Interviewer: The target is an archaeal DUF1874 domain-containing protein, with this sequence: MARYLLSALITPFPPTENKATFEIERISLPTAKRWVEEGFVSAVGHESTASLLATLLGVEVPVNRVQVFLKPNDEALAVQFLVRLQEGQVLTLHQLVQLYDEGKIQFVLIRRLV

The starting design is a 90-residue minibinder: NEEEEDESFEERVRRYLAIFLKNFLRRLERLGLGDLVGIFDPNLTKDNADEQFEKMKKLWASNPEVRKKFGKNFMTAEGQLVFDSESLSQ

The predicted pose of the binder on its target:
Amino acid sequence: MARYLLSALITPFPPTENKATFEIERISLPTAKRWVEEGFVSAVGHESTASLLATLLGVEVPVNRVQVFLKPNDEALAVQFLVRLQEGQVLTLHQLVQLYDEGKIQFVLIRRLV
Amino acid sequence: NEEEEDESFEERVRRYLAIFLKNFLRRLERLGLGDLVGIFDPNLTKDNADEQFEKMKKLWASNPEVRKKFGKNFMTAEGQLVFDSESLSQ
């Protein structure tokens, strides 16, 4: 039973399987902070994304360029960005916090059931 | 609810800045640059975050080895934090 931190809302499952069932739930930042405190494997492949998540979640987030396949009983915490930013756009910390307050940065818990 | 009820927006931004700085210092140690950690207050809080961030910007500007080990996508040459949103867009 694995616990992953993902940089996008995705539900990858093994390519040898034809069907998977997931429970997907939006959670609060405090709930996400408690979830990461129990331990996780980073699947965040970009330094700036890792820095953003580490800042919001209050934990270290290693950069780890791995492909994840969610198996039954695996969990993942994903961040979902509801704003399109341009490539290379630099956000200030004020802008980051403001985007969160506007609901443009949300955390989603994914649990694979079957 | 992760934020204190009486914490202003600016105080909350400074609290997050303190968290960023803690992670920066841990990263310095892991990169073998732990000798540079000593210029920072060991108790990083929202109350000293701005002052400590100015130290981080000066460290960044004066140490090419730090910039090389962190990479160009961590902070701009002007000392602005980089939060790359490309992989985070819907």
């Amino acid at each position: 039973m694995a616990r992953y931190l993902l940089s996008a809302l995705i539900t990858p499952f093994p390519p040898t399987e034809n069907k998977a069932t997931f429970e997907i739930e939006r959670i609060s930042l405090p709930t996400a902070k408690r979830w990461v405190e129990e331990g996780f494997v980073s699947a965040v492949g970009h330094e700036s994304t890792a820095s953003l998540l580490a800042t919001l979640l209050g934990v270290e987030v290693p950069v780890n360029r791995v492909q994840v396949f969610l198996k039954p009983n695996d969990e993942a915490l994903a961040v979902q960005f509801l704003v399109r930013l341009q490539e290379g756009q630099v956000l200030t910390l004020h802008q980051l916090v403001q985007l969160y307050d506007e609901g443009k940065i949300q955390f989603v818990l994914i649990r694979r059931l079957v | 609810n992760e934020e204190e009820e009486d914490e202003s927006f600016e105080e909350r931004v400074r609290r997050y800045l303190a968290i960023f700085l803690k992670n920066f210092l841990r990263r310095l140690e892991r990169l073998g640059l732990g000798d540079l950690v000593g210029i920072f207050d060991p108790n990083l809080t929202k109350d000293n975050a701005d002052e400590q961030f100015e130290k981080m910007k000066k460290l960044w500007a004066s140490n090419p080895e730090v910039r090389k080990k962190f990479g160009k996508n961590f902070m701009t040459a002007e000392g602005q934090l980089v939060f790359d949103s490309e992989s985070l867009s819907q």

What does the site look like?

Designer: It combines a largely hydrophobic patch, including target L52, T55, L56, L93 and V97, with a loop around target Q89 and the acidic target residues E47, E60 and D101. The binder meets it with its first helix and a long loop near its C-terminus. All structures and effects on binding here are a model's predictions, plausible but unmeasured.

Interviewer: The first step is R12L/S89W. What happens?

Designer: Computed binding goes down sharply, and no reliable pose remains. Binder R12, on the first helix, forms a salt bridge with target D101, which leucine cannot do. Binder S89, in the loop, has no stable contact to lose, but tryptophan adds considerable bulk. Either could be responsible.

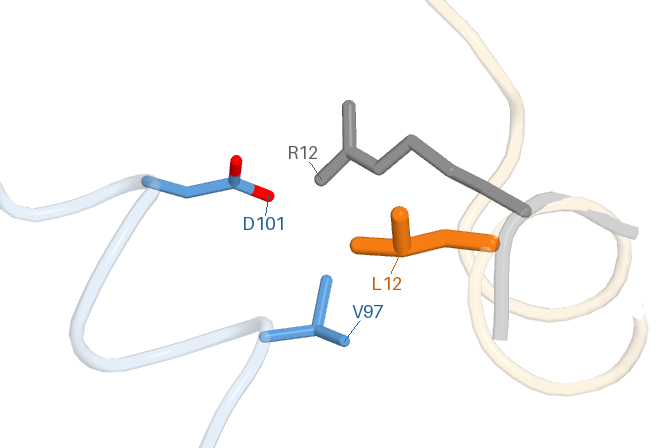
R12L beside target V97 and D101, overlaid on the earlier pose, with the old side chain gray, the new one orange and target residues blue. Dashes in these pictures mark polar contacts in a single prediction; some don't hold up in repeat predictions, and the text doesn't count them.

Interviewer: And E2N/F83Y?

Designer: Computed binding holds steady. Binder position 2 stays clear of the target. In the loop, binder F83 nestles against target L52, L91 and L96, whereas tyrosine lies against target L85 and makes a backbone hydrogen bond with Q89. Binder L81 picks up target L52, perhaps compensating. The starting design remains the running best.

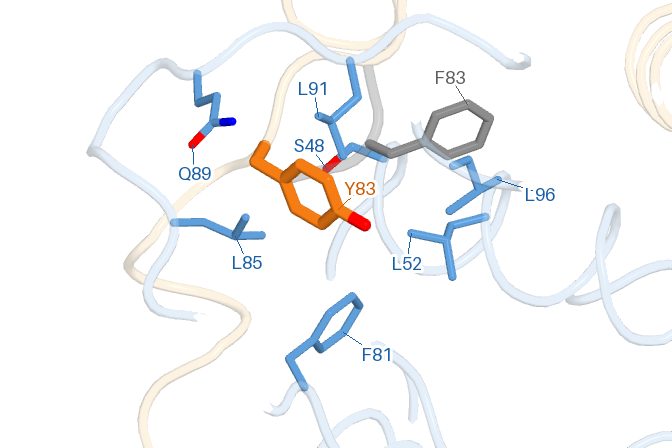
F83Y among target S48, L52, F81, L85, Q89, L91 and L96, with the old binder overlaid on the new pose.

Interviewer: What about R12H/S85F/S87N?

Designer: That is expected to hurt badly, and the model cannot place the binder with confidence. Histidine is shorter than arginine and mostly neutral, so it is a poor partner for target D101. In the loop, binder S87 has a hydrogen bond to target T49 at stake, and a large ring replaces S85, which only grazes target L85 and Q86. Their effects cannot be separated.

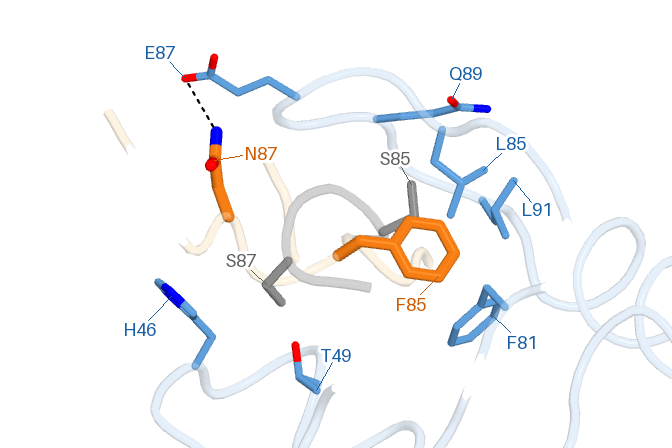
S85F and S87N with target H46, T49, F81, L85, E87, Q89 and L91.

Interviewer: How does L88W do?

Designer: Computed binding is essentially unchanged. This binder loop residue rests on target F81, and tryptophan keeps that contact while reaching target L85. There seems to be room for a larger hydrophobic group, but no reward, so leucine stays.

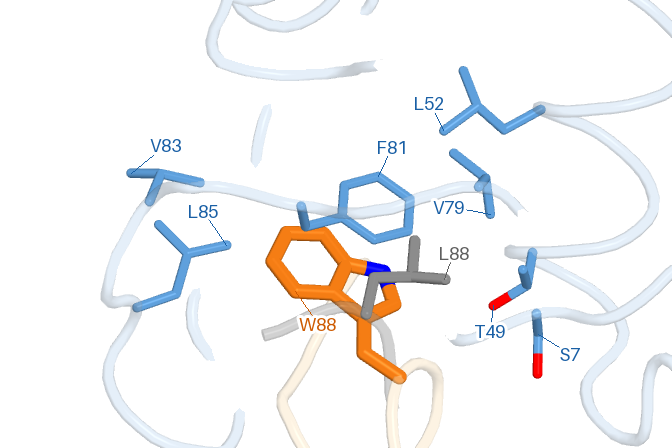
L88W near target S7, T49, L52, V79, F81, V83 and L85.

Interviewer: Next comes F20R/R30M/D84P.

Designer: Computed binding goes down steeply, leaving no trustworthy pose. On the helix, a charge replaces binder F20, which brushes target S51 and T55, and methionine removes binder R30's salt bridge to target E60. In the loop, binder D84 hydrogen-bonds through its backbone to target S48, and proline, rigid and lacking an amide hydrogen, could disrupt that.

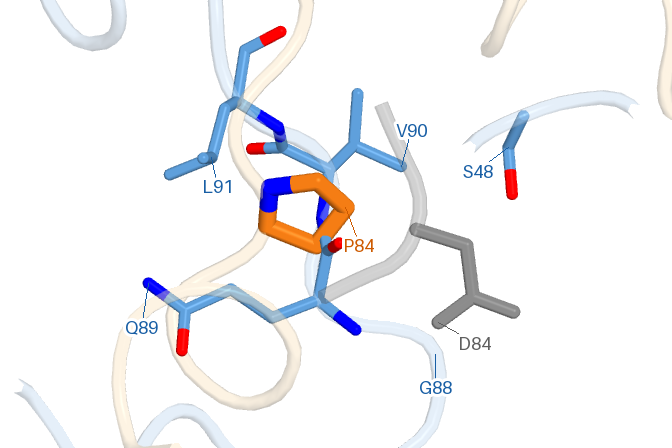
D84P overlaid on the earlier pose, near target S48, G88, Q89, V90 and L91.

Interviewer: And F20K/R27S/S85D?

Designer: These are also expected to hurt greatly, again without a dependable pose. Binder position 20 once more takes a charge, and serine cannot keep the helix's salt bridge from R27 to target E47. Aspartate at binder 85 may also be repelled by nearby target E87. All are plausible causes, but none is isolated.

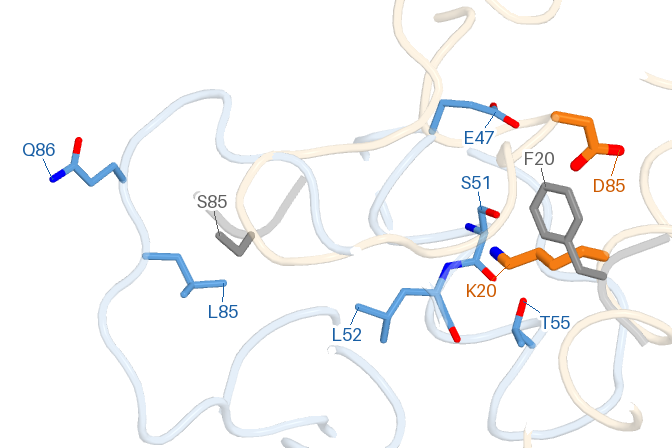
S85D and F20K overlaid on the earlier pose, with target E47, S51, L52, T55, L85 and Q86.

Interviewer: What does I19L do?

Designer: It leaves computed binding about level. Binder I19 leans on target T55 from the helix, while leucine hardly reaches it. Binder F20 takes over from Y16 against target L93, and binder F83 gains a backbone hydrogen bond with target G88. The shifts may cancel, and the mutation is not kept.

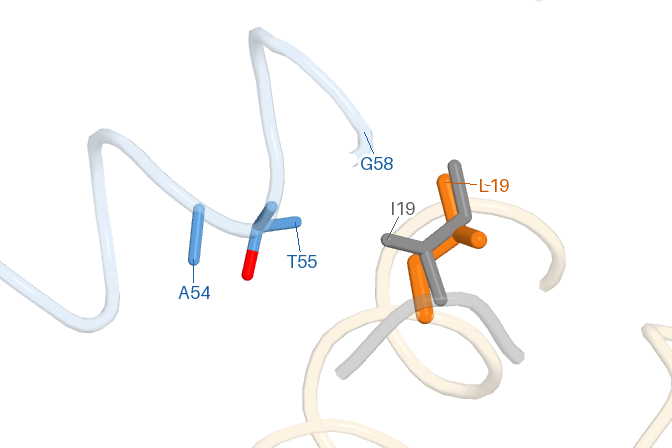
I19L beside target A54, T55 and G58.

Interviewer: What about R12N?

Designer: Computed binding goes down. The salt bridge to target D101 disappears, and the short, neutral asparagine only skims target V97 and D101. This single mutation suggests that arginine's reach and charge matter, which may explain part of the earlier losses involving binder position 12.

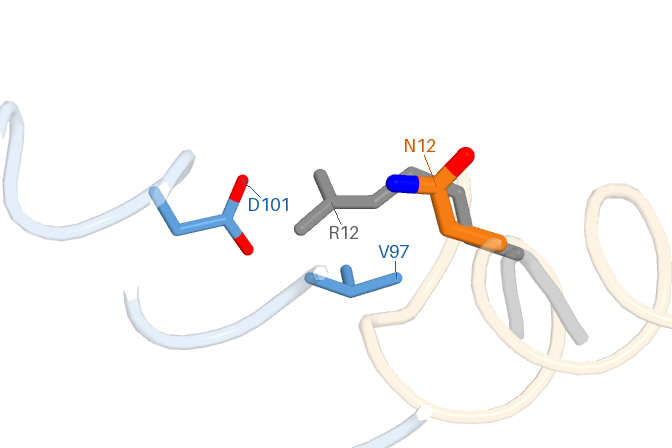
R12N with target V97 and D101.

Interviewer: And N73Q?

Designer: No real change in binding is predicted. Binder N73, in the loop, makes glancing contact with target S48, and glutamine has no consistent partner. Little seems to be at stake, so the running best stands.

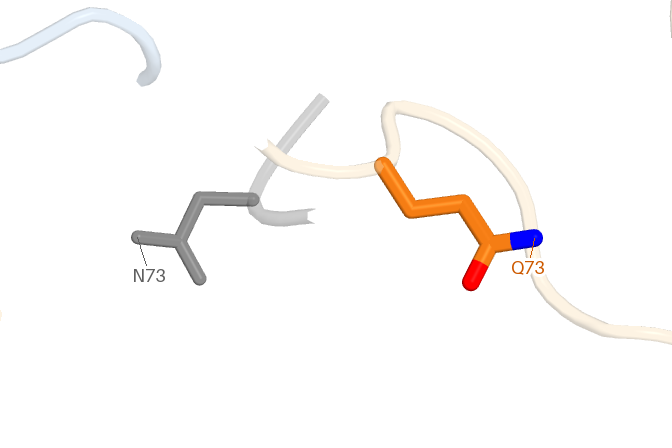
N73Q, with no target residue near enough to be drawn.

Interviewer: The next step is V13I/E78D/L81F.

Designer: Computed binding hardly moves. Isoleucine at binder 13 keeps valine's contacts with target L93, H94 and V97, and binder 78 stays off the interface. Binder L81 only brushes target V90 and L91, but phenylalanine settles among target S51, L52, T55, L91, L93 and L96, with a backbone hydrogen bond to L91. However, binder F83 loses target L52 and L91. The two rings may compete for one patch, and nothing is carried forward.

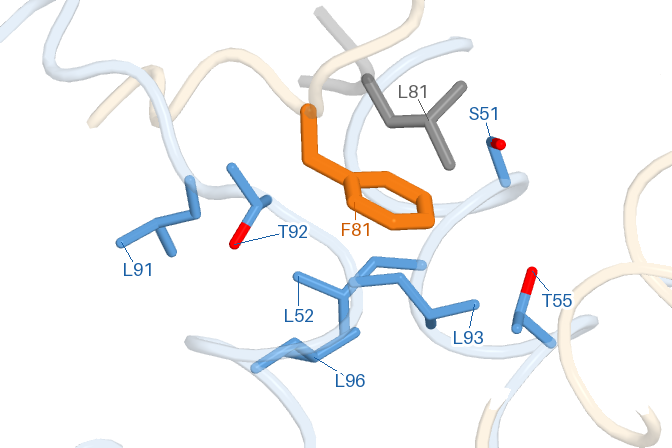
L81F among target S51, L52, T55, L91, T92, L93 and L96, with the old binder overlaid on the new pose.

Interviewer: How about F83Y/Q90H?

Designer: Computed binding stays much the same. Tyrosine at binder 83 again leaves the leucine patch, possibly because its hydroxyl is awkward to bury. It lies against target F81, L85 and Q89, with backbone hydrogen bonds to G88 and Q89. At the binder's tip, histidine loses Q90's faint contact with target Q80 and F81, while binder D84 approaches the like-charged target E87. Neither mutation is kept.

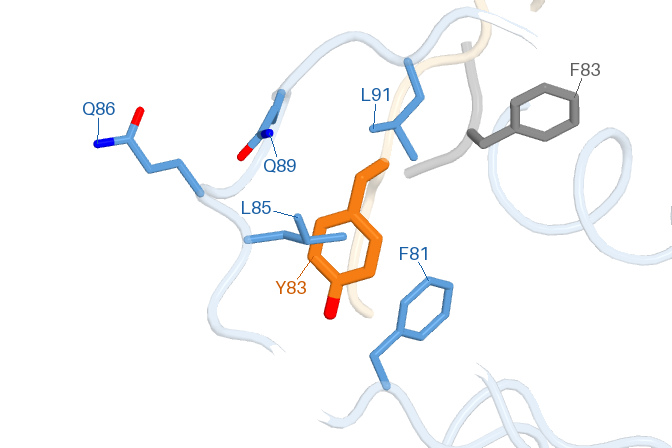
F83Y with target F81, L85, Q86, Q89 and L91, the old binder overlaid on the new pose.

Interviewer: And E10D/Q80E/S85R?

Designer: Computed binding goes up substantially, making this the running best. On the helix, the shorter aspartate gives up binder E10's hydrogen bond to target H94. In the loop, binder E80 now rests on target V90, and binder R85 comes lightly against target E87 as well as L85 and Q86. Opposite charges may help there, though no salt bridge appears. Binder F74 and F83 also gain contact with target S48. The loop may sit better, but no single mutation can be credited.

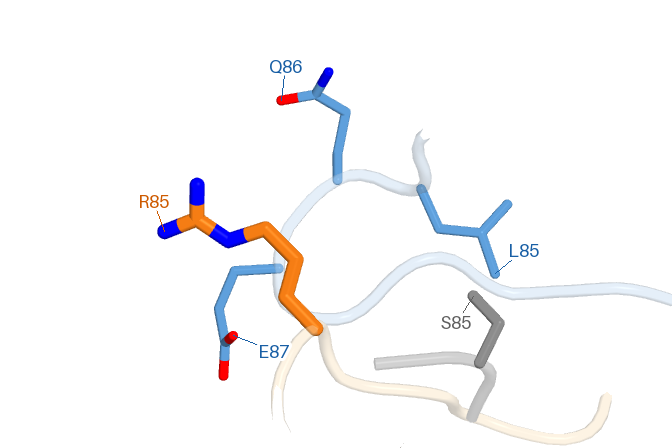
S85R near target L85, Q86 and E87, with the old binder overlaid on the new pose.

Interviewer: What follows from L17N/E80D?

Designer: The pair is expected to hurt, so it is dropped. Binder 17 still touches target L93, but now sets a polar amide against a hydrocarbon side chain, which may be costly. Binder D80 keeps target V90 and adds T92. Binder R85 also nears target R84, a possible repulsion, while binder S87 gains a backbone hydrogen bond to target T49. The contacts do not settle the cause.

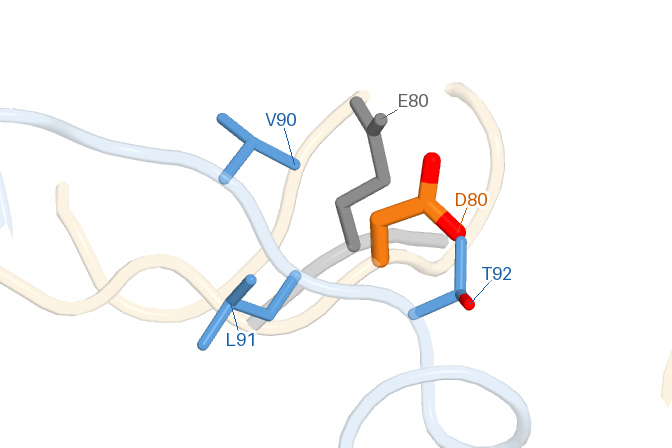
E80D beside target V90, L91 and T92.

Interviewer: And F83L?

Designer: This is expected to help, and it becomes the running best. Leucine keeps the ring's contacts with target S48, L52, L91 and L96 and adds T49, retaining the backbone hydrogen bond with Q89 but not G88. Elsewhere, binder F20 settles on target S51, binder R27 hydrogen-bonds to the backbone of target V61, and binder D84 meets target E87. A smaller, flexible hydrophobic side chain probably lets the binder seat more snugly.

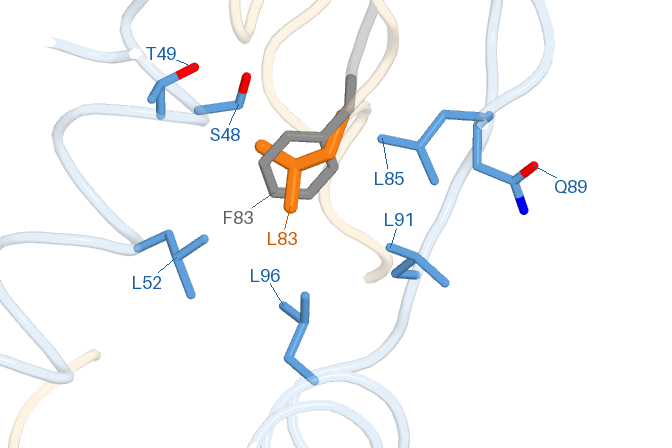
F83L among target S48, T49, L52, L85, Q89, L91 and L96.

Interviewer: What about F20Y/V82I?

Designer: Computed binding goes down a long way, and both are discarded. Binder F20 now sits firmly on target S51 and T55, whereas tyrosine only grazes them and L93. Isoleucine at binder 82 keeps the backbone hydrogen bond to target S48 and adds contact with G88, but neighboring binder L83 loses target L91. Either the hydroxyl or the bulkier loop residue could be disturbing the fit.

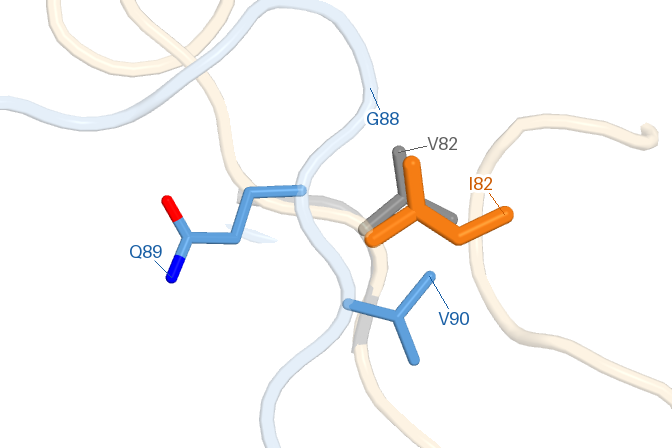
V82I beside target G88, Q89 and V90.

Interviewer: And L31Y/L44I?

Designer: Computed binding goes up, giving a new running best. Binder L31, on the first helix, has no lasting target contact, but tyrosine lies against target E47 and hydrogen-bonds to it, as suits a hydroxyl beside a carboxylate. Binder 44, in a loop, stays away from the target, and binder V82 gains contact with target G88. Tyrosine is the likelier contributor, although it is not isolated.

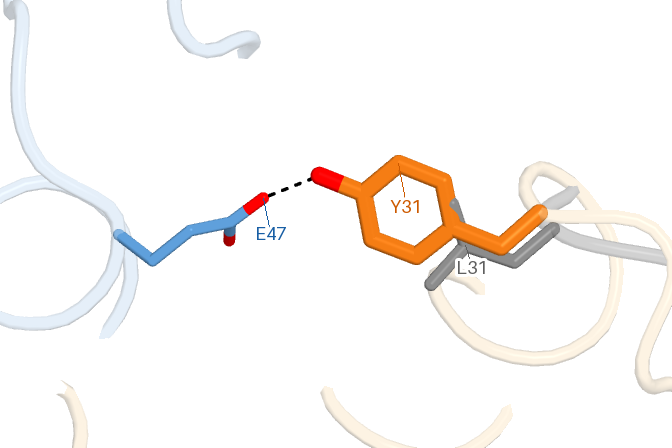
L31Y with target E47.

Interviewer: Which design comes out best overall?

Designer: That one, carrying E10D/L31Y/L44I/Q80E/F83L/S85R. Its modelled interface is confident, and its predicted binding is far better than the start's. Its sequence is: NEEEEDESFDERVRRYLAIFLKNFLRRLERYGLGDLVGIFDPNITKDNADEQFEKMKKLWASNPEVRKKFGKNFMTAEGELVLDRESLSQ

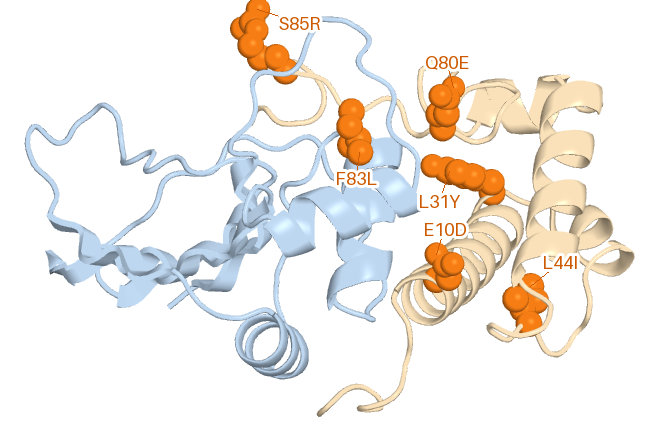
The final complex, with the target pale blue, the binder pale orange and side chains that differ from the start as orange spheres.

Interviewer: So what does this target want from a binder?

Designer: The predictions favor a helix with a hydrophobic face: binder F9, V13, Y16, L17, I19 and F20, covering the area around target T55, L56, L93 and V97. Around it they favor arginines at binder 12, 27 and 30, pairing with target D101, E47 and E60, and probably tyrosine at 31 beside E47.

In the loop, they prefer leucine to phenylalanine at binder 83, against target L52, L91 and L96, with backbone hydrogen bonds from binder 81 to 83 holding target L91, S48 and Q89. Binder E80 and R85 are favored as part of a set with D10.

They argue against losing the arginine at binder 12 and, less certainly, against polar or charged replacements at 17 and 20 or proline at 84. Extra aromatic bulk at binder 81 or 88 adds contacts without a predicted gain in binding.